Side-chain swaps in a nanobody against mycobacterial thioredoxin

The starting design was a 118-residue nanobody set against the helices and an exposed strand of a Mycobacteriaceae thioredoxin. Nothing was assayed, so every structure and every effect on binding here is a model's prediction.

Target: MTTQDITAERFNETIINNEIVLVDFWASWCGPCRAFAPTFAASSEKHPDVVHAKVDTEAEQQLAAAADIRSIPTLMAFKKGKLVFNQAGALPPAALEELVQKVKEFDIDAAMAEQENGQPE

Starting binder: QVQLVESGGGLVQPGGSLRLSCVDSRSSSTYFLSNWYRQAPGKERELVAALINGIGTSYADSVKGRFTISRDNAKNTVYLQMRDLKPEDTAVYYCNLHSSGSSLGDPWGQGTQVTVSS

Modelled complex:
Amino acid sequence: MTTQDITAERFNETIINNEIVLVDFWASWCGPCRAFAPTFAASSEKHPDVVHAKVDTEAEQQLAAAADIRSIPTLMAFKKGKLVFNQAGALPPAALEELVQKVKEFDIDAAMAEQENGQPE
Amino acid sequence: QVQLVESGGGLVQPGGSLRLSCVDSRSSSTYFLSNWYRQAPGKERELVAALINGIGTSYADSVKGRFTISRDNAKNTVYLQMRDLKPEDTAVYYCNLHSSGSSLGDPWGQGTQVTVSS
Repeated sequence: MTTQDITAERFNETIINNEIVLVDFWASWCGPCRAFAPTFAASSEKHPDVVHAKVDTEAEQQLAAAADIRSIPTLMAFKKGKLVFNQAGALPPAALEELVQKVKEFDIDAAMAEQENGQPE
Repeated sequence: QVQLVESGGGLVQPGGSLRLSCVDSRSSSTYFLSNWYRQAPGKERELVAALINGIGTSYADSVKGRFTISRDNAKNTVYLQMRDLKPEDTAVYYCNLHSSGSSLGDPWGQGTQVTVSS
């Protein structure tokens, strides 16, 4: 499984139809985004059961604005449509692998009722 | 601080209609993602409808064409219009919202019971 470039029109469908979706918000002018791309791609090959989506923020400016993307790269993770991870910045390969494992184990029904955030487990 | 209040559920005959409401009592919410889920007894919570504000909507195959999600931004309210209800739709329905400035989605509310029986 390789990464998928998605548009705003496909974003909702992607999240609703797949159990786990990772989203890399990026742009071609962004050096750190280009440096992260191989790490994200390797993860997509290792985890074919996890959708690895890429959103080009220059092409999808309305979606990026709706998602309040203020810096790139930004990585989001969704489980059954619920946003369970949202951080600006790239992850090293080991951290991305840890994220994937934590999302696979996350129980969305037990999400905490913390004021600021829901958190995995 | 986060208070999601689902309402509009009830007992309805097959083929009937209901409109569920989800009100967030916080005063300043612009939402990126607004979702409706349902959970039948003994089953996992499943996503049935999703709306990205200003972008579009999507639905699970089991409800496509019968359920419509919408949002009234002035009232900070998300609706789920359900038509042609079937016994299989019986569940507790939950909304879950994600504000544009928030890093994670909201905690679950108490939900609203929908019961479809003849």

Numbering runs sequentially along each chain, not by an antibody scheme, and residues are the binder's unless marked as the target's.

In CDR1, F32 and L33 sat on a hydrophobic patch formed by target F11, A66, A67, M76 and F78. CDR2 lay along the helix carrying target N12 and I16, while CDR3 followed the strand, with G105 paired backbone to backbone with target L83. Framework E44 and R45 formed salt bridges with target K80 and D109, respectively.

1. Bottom line on S103G: predicted binding was about the same. Serine only brushed target L83 and N86, and glycine was similarly peripheral, so the hydroxyl probably contributed little. The starting design remained the current lead.

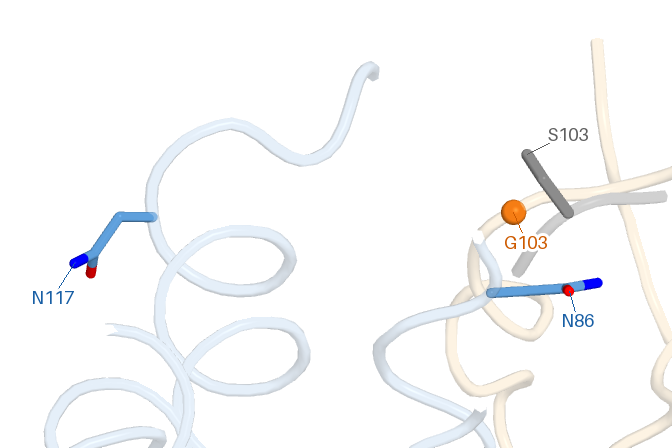
S103G near target N86 and N117, with the old side chain gray, the new one orange and target residues blue. Here and below, any dashes link polar atoms that lie close in one sampled model; some don't hold up in repeat predictions, and the text doesn't count them.

2. Bearing L33M/I52T, the binder was predicted to bind more strongly. Leucine had touched target F78, whereas the longer, flexible methionine also reached target F11. At position 52, threonine traded packing on target F11 and N12 for a hydrogen bond to that asparagine, a natural partner for a hydroxyl. Y37 also gained a bond to the target G81 backbone. Either swap could have been responsible, and both were carried forward.

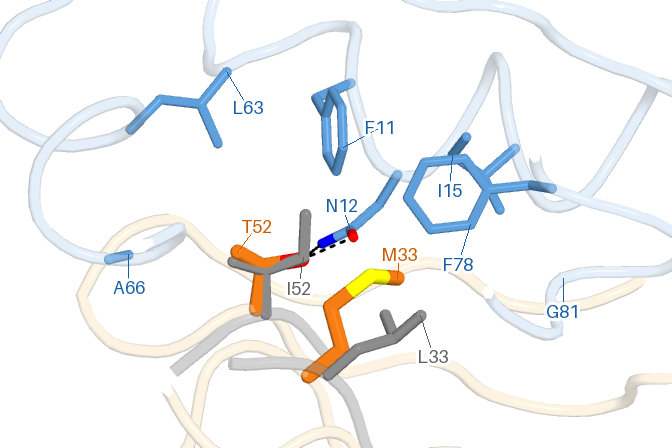
L33M/I52T among target F11, N12, I15 and F78.

3. With N53R made, binding was likely to be poorer. Asparagine had grazed target A66, while arginine packed against it and bonded to its backbone. F32 gained target L63, but M33 lost target F11, which may have outweighed the gains. The swap was dropped.

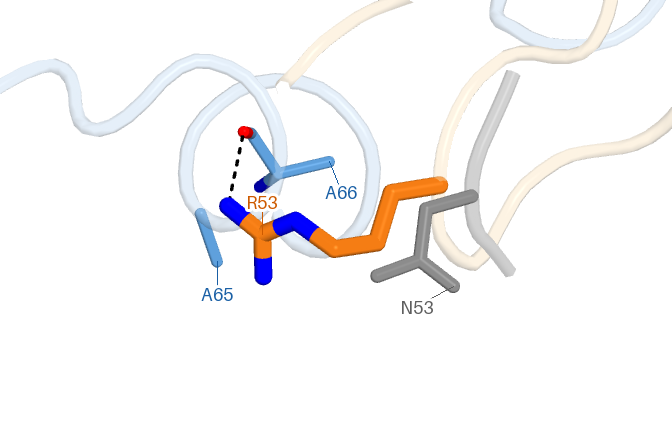
N53R beside target A65 and A66.

4. Bottom line on T52Y/N53D: much poorer predicted binding. The variant could not be placed reliably, so there were no new contacts to read. Tyrosine may have been too large where threonine bonded to target N12, or aspartate's charge unwelcome beside target A66. Neither was kept.

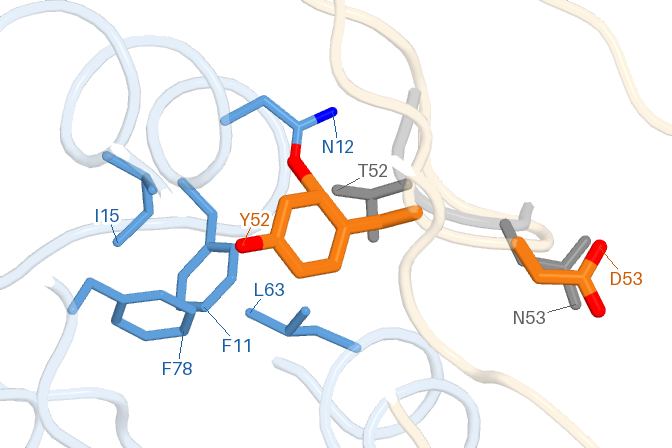
T52Y/N53D with target F11, N12, I15, L63 and F78.

5. Carrying A50R/S103W, the binder was expected to bind far less strongly. A50 had sat lightly against target N12, and S103 against the strand around target F85. No dependable pose emerged. Crowding by either large replacement was plausible, and the current lead stood.

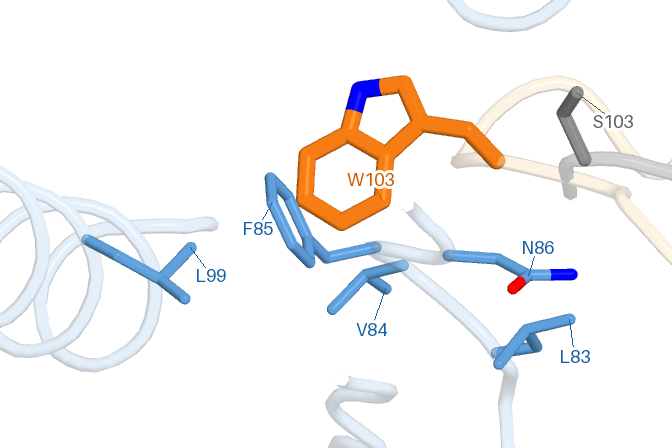
S103W by target L83 to N86, with the variant laid onto the earlier design's pose.

6. With G54S/G56Q, binding was likely to be much poorer. G54 had skimmed target Q62, and the G56 backbone had bonded to target N12. Glycine permits turns that other residues strain to make, so the loop may have been distorted, though the pose was too uncertain to tell. Both swaps were discarded.

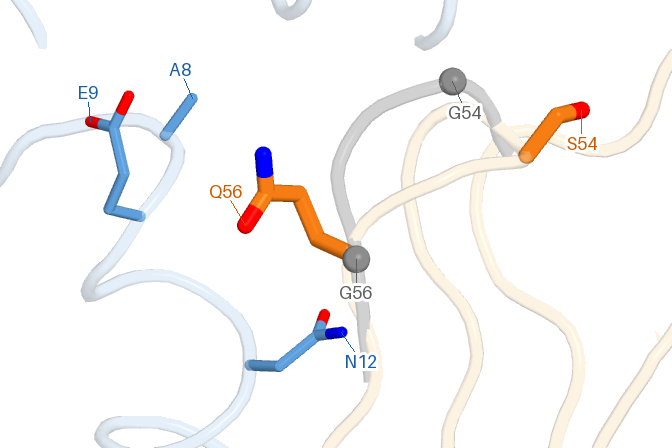
G54S/G56Q near target A8, E9 and N12.

7. Bottom line on L51R/G101A: computed binding was essentially unaffected. Position 51 hardly met target N12 with either side chain. Alanine lost the backbone hydrogen bond from G101 to target D68, and the bonds from S100 to target A66 and S102 to target N86 went too. Those loop bonds may have been worth little here. The current lead was unchanged.

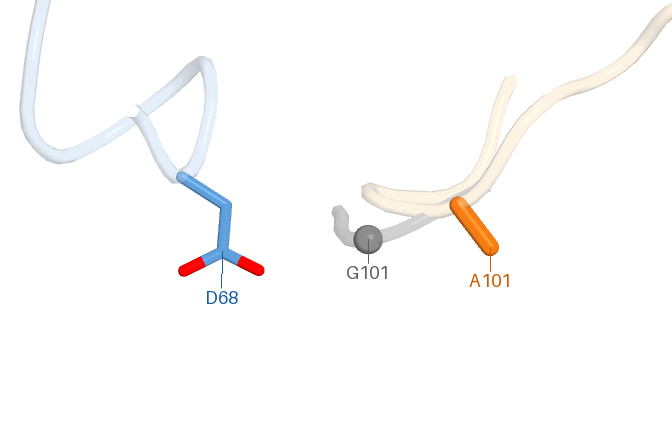
G101A and target D68.

8. Bearing M33L/S103V, the binder bound with about the same modelled strength. Leucine gave up target F11, while valine, a good strand residue, packed along target L83 to N86, where serine had made only slight contact. The backbone pairing with target L83 moved from G105 to L104. A gain may have cancelled a loss, or both swaps mattered little. Neither was adopted.

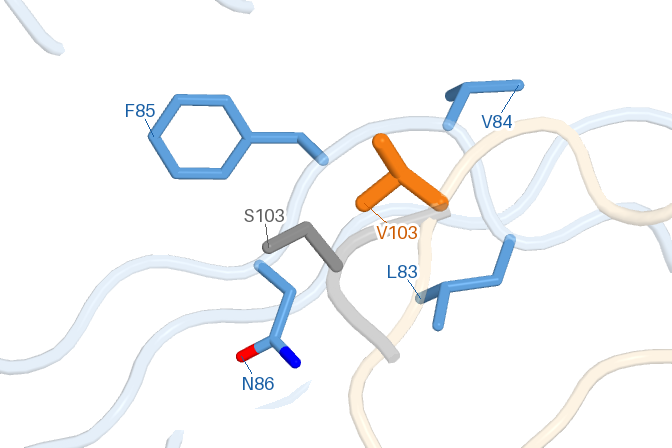
S103V alongside target L83, V84, F85 and N86.

9. With L104F in place, binding was expected to be poorer. Phenylalanine kept leucine's contact with target V84 and added target V103 and F106. However, M33 came off target F11, and hydrogen bonds from N96 to target K82 and S100 to target A66 disappeared. Fitting the ring seemingly disturbed more useful contacts, so L104 stayed.

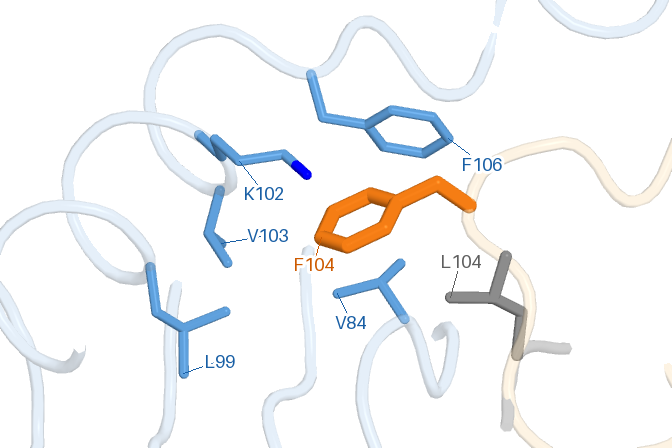
L104F with target V84, V103 and F106, the old binder laid onto the new pose.

10. Bottom line on G56Q/Y59F: much weaker predicted binding. Glutamine kept the backbone bond to target N12 and added packing on target E9, while position 59 still only grazed target I16. N96, S100 and S102 in CDR3 each lost a hydrogen bond, but the local contacts did not explain so large a drop. G56Q, shared with step 6, was a suspect but was never tested alone. The pair was dropped.

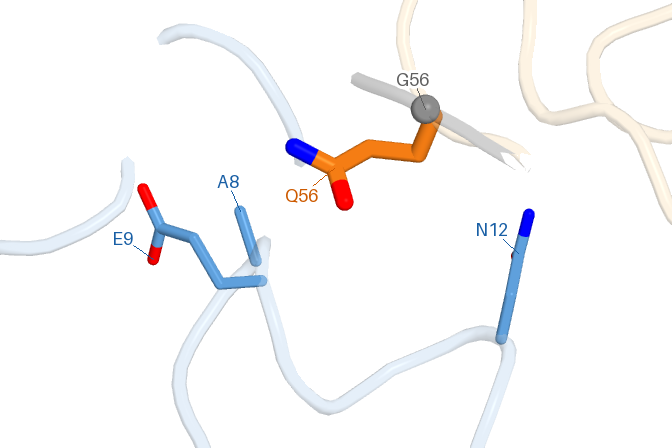
G56Q beside target A8, E9 and N12.

11. Carrying N53R/H98N, the binder was predicted to bind far more strongly. Asparagine kept histidine's packing and hydrogen bond at target L83 and added a bond to the target G81 backbone, which Y37 released. Its compact amide apparently suited these exposed backbone groups. R53 engaged target A66 as in step 3, but now M33 held target F11 and gained target I15. Since N53R alone had hurt, H98N made the difference, either by itself or in concert with arginine. This became the current lead.

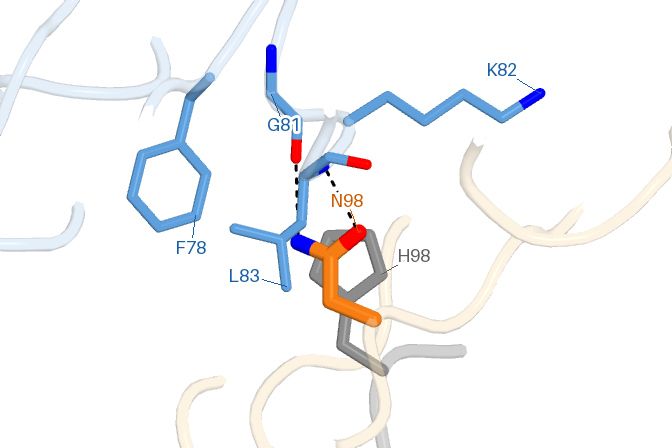
H98N with target F78, G81, K82 and L83.

12. With I55M/G105Y made, binding was likely to be much poorer. Methionine kept target A8 and L63 but lost target Q62, and F32 slipped off target L63. Tyrosine forfeited glycine's backbone pairing with target L83 and found no stable contact instead. That lost pairing was a plausible cause, though the swaps were not separated. Neither went forward.

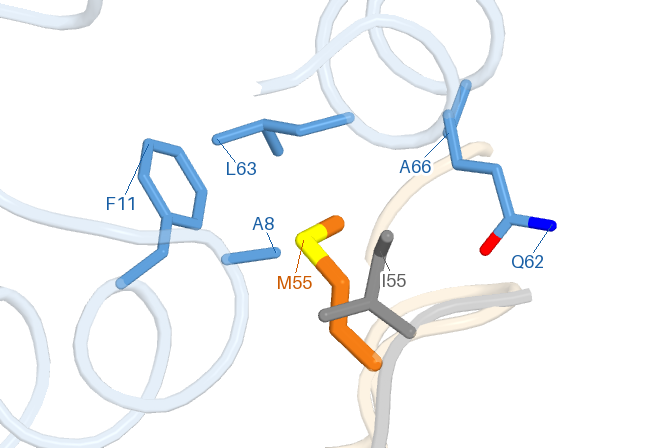
I55M among target A8, F11, Q62 and L63.

13. Bottom line on A50G/N98P: much poorer computed binding. Proline still rested on target L83 but, having no hydrogen-bond donor, lost both of asparagine's bonds to the target backbone. The G105 pairing and the M33 contact with target F11 also went. Glycine at 50 shed a faint contact with target I16 and may have shared the blame. The current lead held.

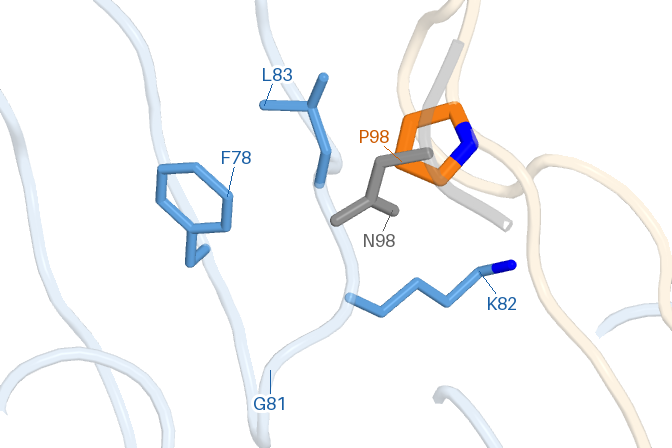
N98P with target F78, G81, K82 and L83.

14. Bearing F32Y/Y59F, the binder was expected to bind less strongly. Tyrosine at 32 lost target F11 and L63, M33 lost target F11 and F78, and R53 lost its bond to target A66. Position 59 stayed marginal. A hydroxyl probably fitted the hydrophobic patch badly, although Y59F, also present in step 10, could not be cleared. Both were dropped.

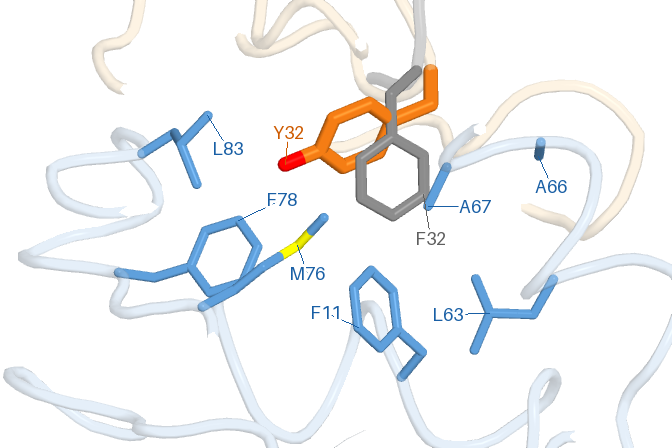
F32Y amid target F11, L63, M76 and F78.

15. With S58G alone, binding was likely to be better. Serine had packed on target N12, whereas glycine only brushed target N12 and I16. Meanwhile A50 settled onto target I16 and T52 onto target F11, suggesting that removing the side chain let CDR2 sit closer to the helix. This became the current lead.

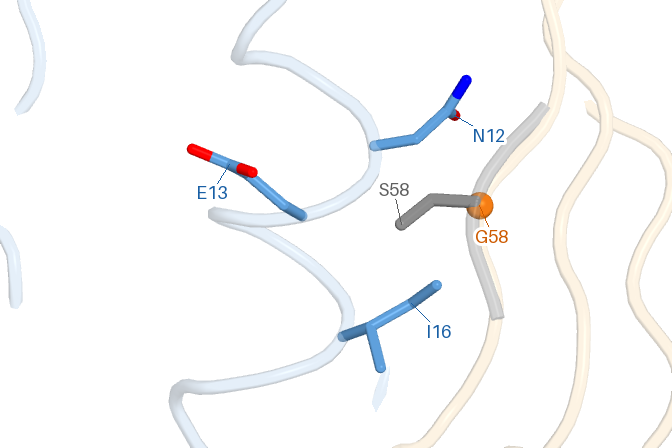
S58G near target N12, E13 and I16.

16. Bottom line on F32L/G105N: poorer predicted binding. The smaller leucine no longer reached target F11, L63 or M76. Asparagine lost the backbone pairing with target L83, and the bonds from S102 to target N86 and S103 to target F85 also vanished. Either the thinner packing or the looser strand could have explained the drop, and neither swap was kept.

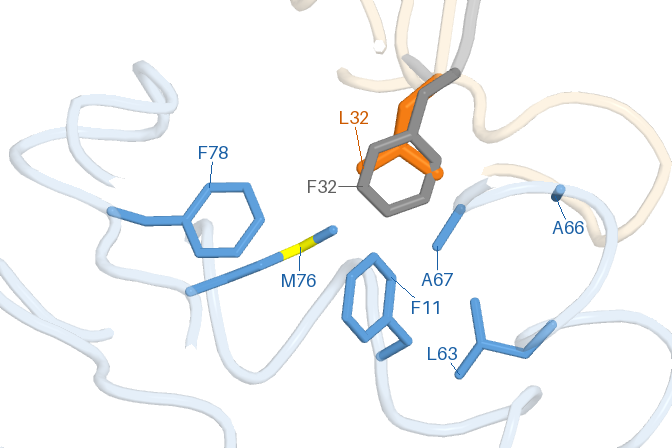
F32L amid target F11, L63, M76 and F78.

The best design overall came from step 15 and carried L33M/I52T/N53R/S58G/H98N. It was predicted to bind far better than the start, with a confidently modelled interface.

Final binder: QVQLVESGGGLVQPGGSLRLSCVDSRSSSTYFMSNWYRQAPGKERELVAALTRGIGTGYADSVKGRFTISRDNAKNTVYLQMRDLKPEDTAVYYCNLNSSGSSLGDPWGQGTQVTVSS

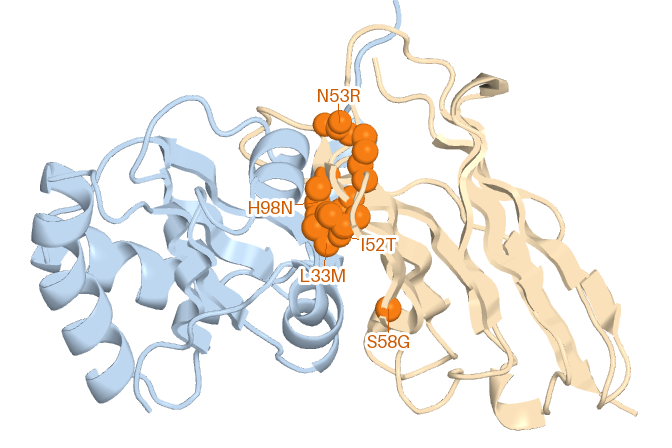
The whole final complex, with the target pale blue, the binder pale orange and side chains that differ from the start as orange spheres.

For this target, the predictions favored nonpolar cover over the patch around target F11 and F78, supplied by phenylalanine at 32 and methionine at 33, with leucine at 33 tolerated alongside S103V. Against the target N12 helix they favored a low-profile CDR2, with alanine at 50, a small hydrogen-bonding threonine at 52, and glycines at 56 and 58. Along target G81 to F85 they favored bonds to the backbone, from asparagine at 98 and glycine at 105. Arginine at 53 was favored only together with N98. The framework salt bridges persisted but were never varied.

The predictions argued against enlarging L104 to phenylalanine and, on the evidence of paired swaps only, against bulk at 50, 52 or 56, proline at 98, and replacing F32 or G105. Extra contacts at the rim did not pay when the central packing or strand pairing gave way.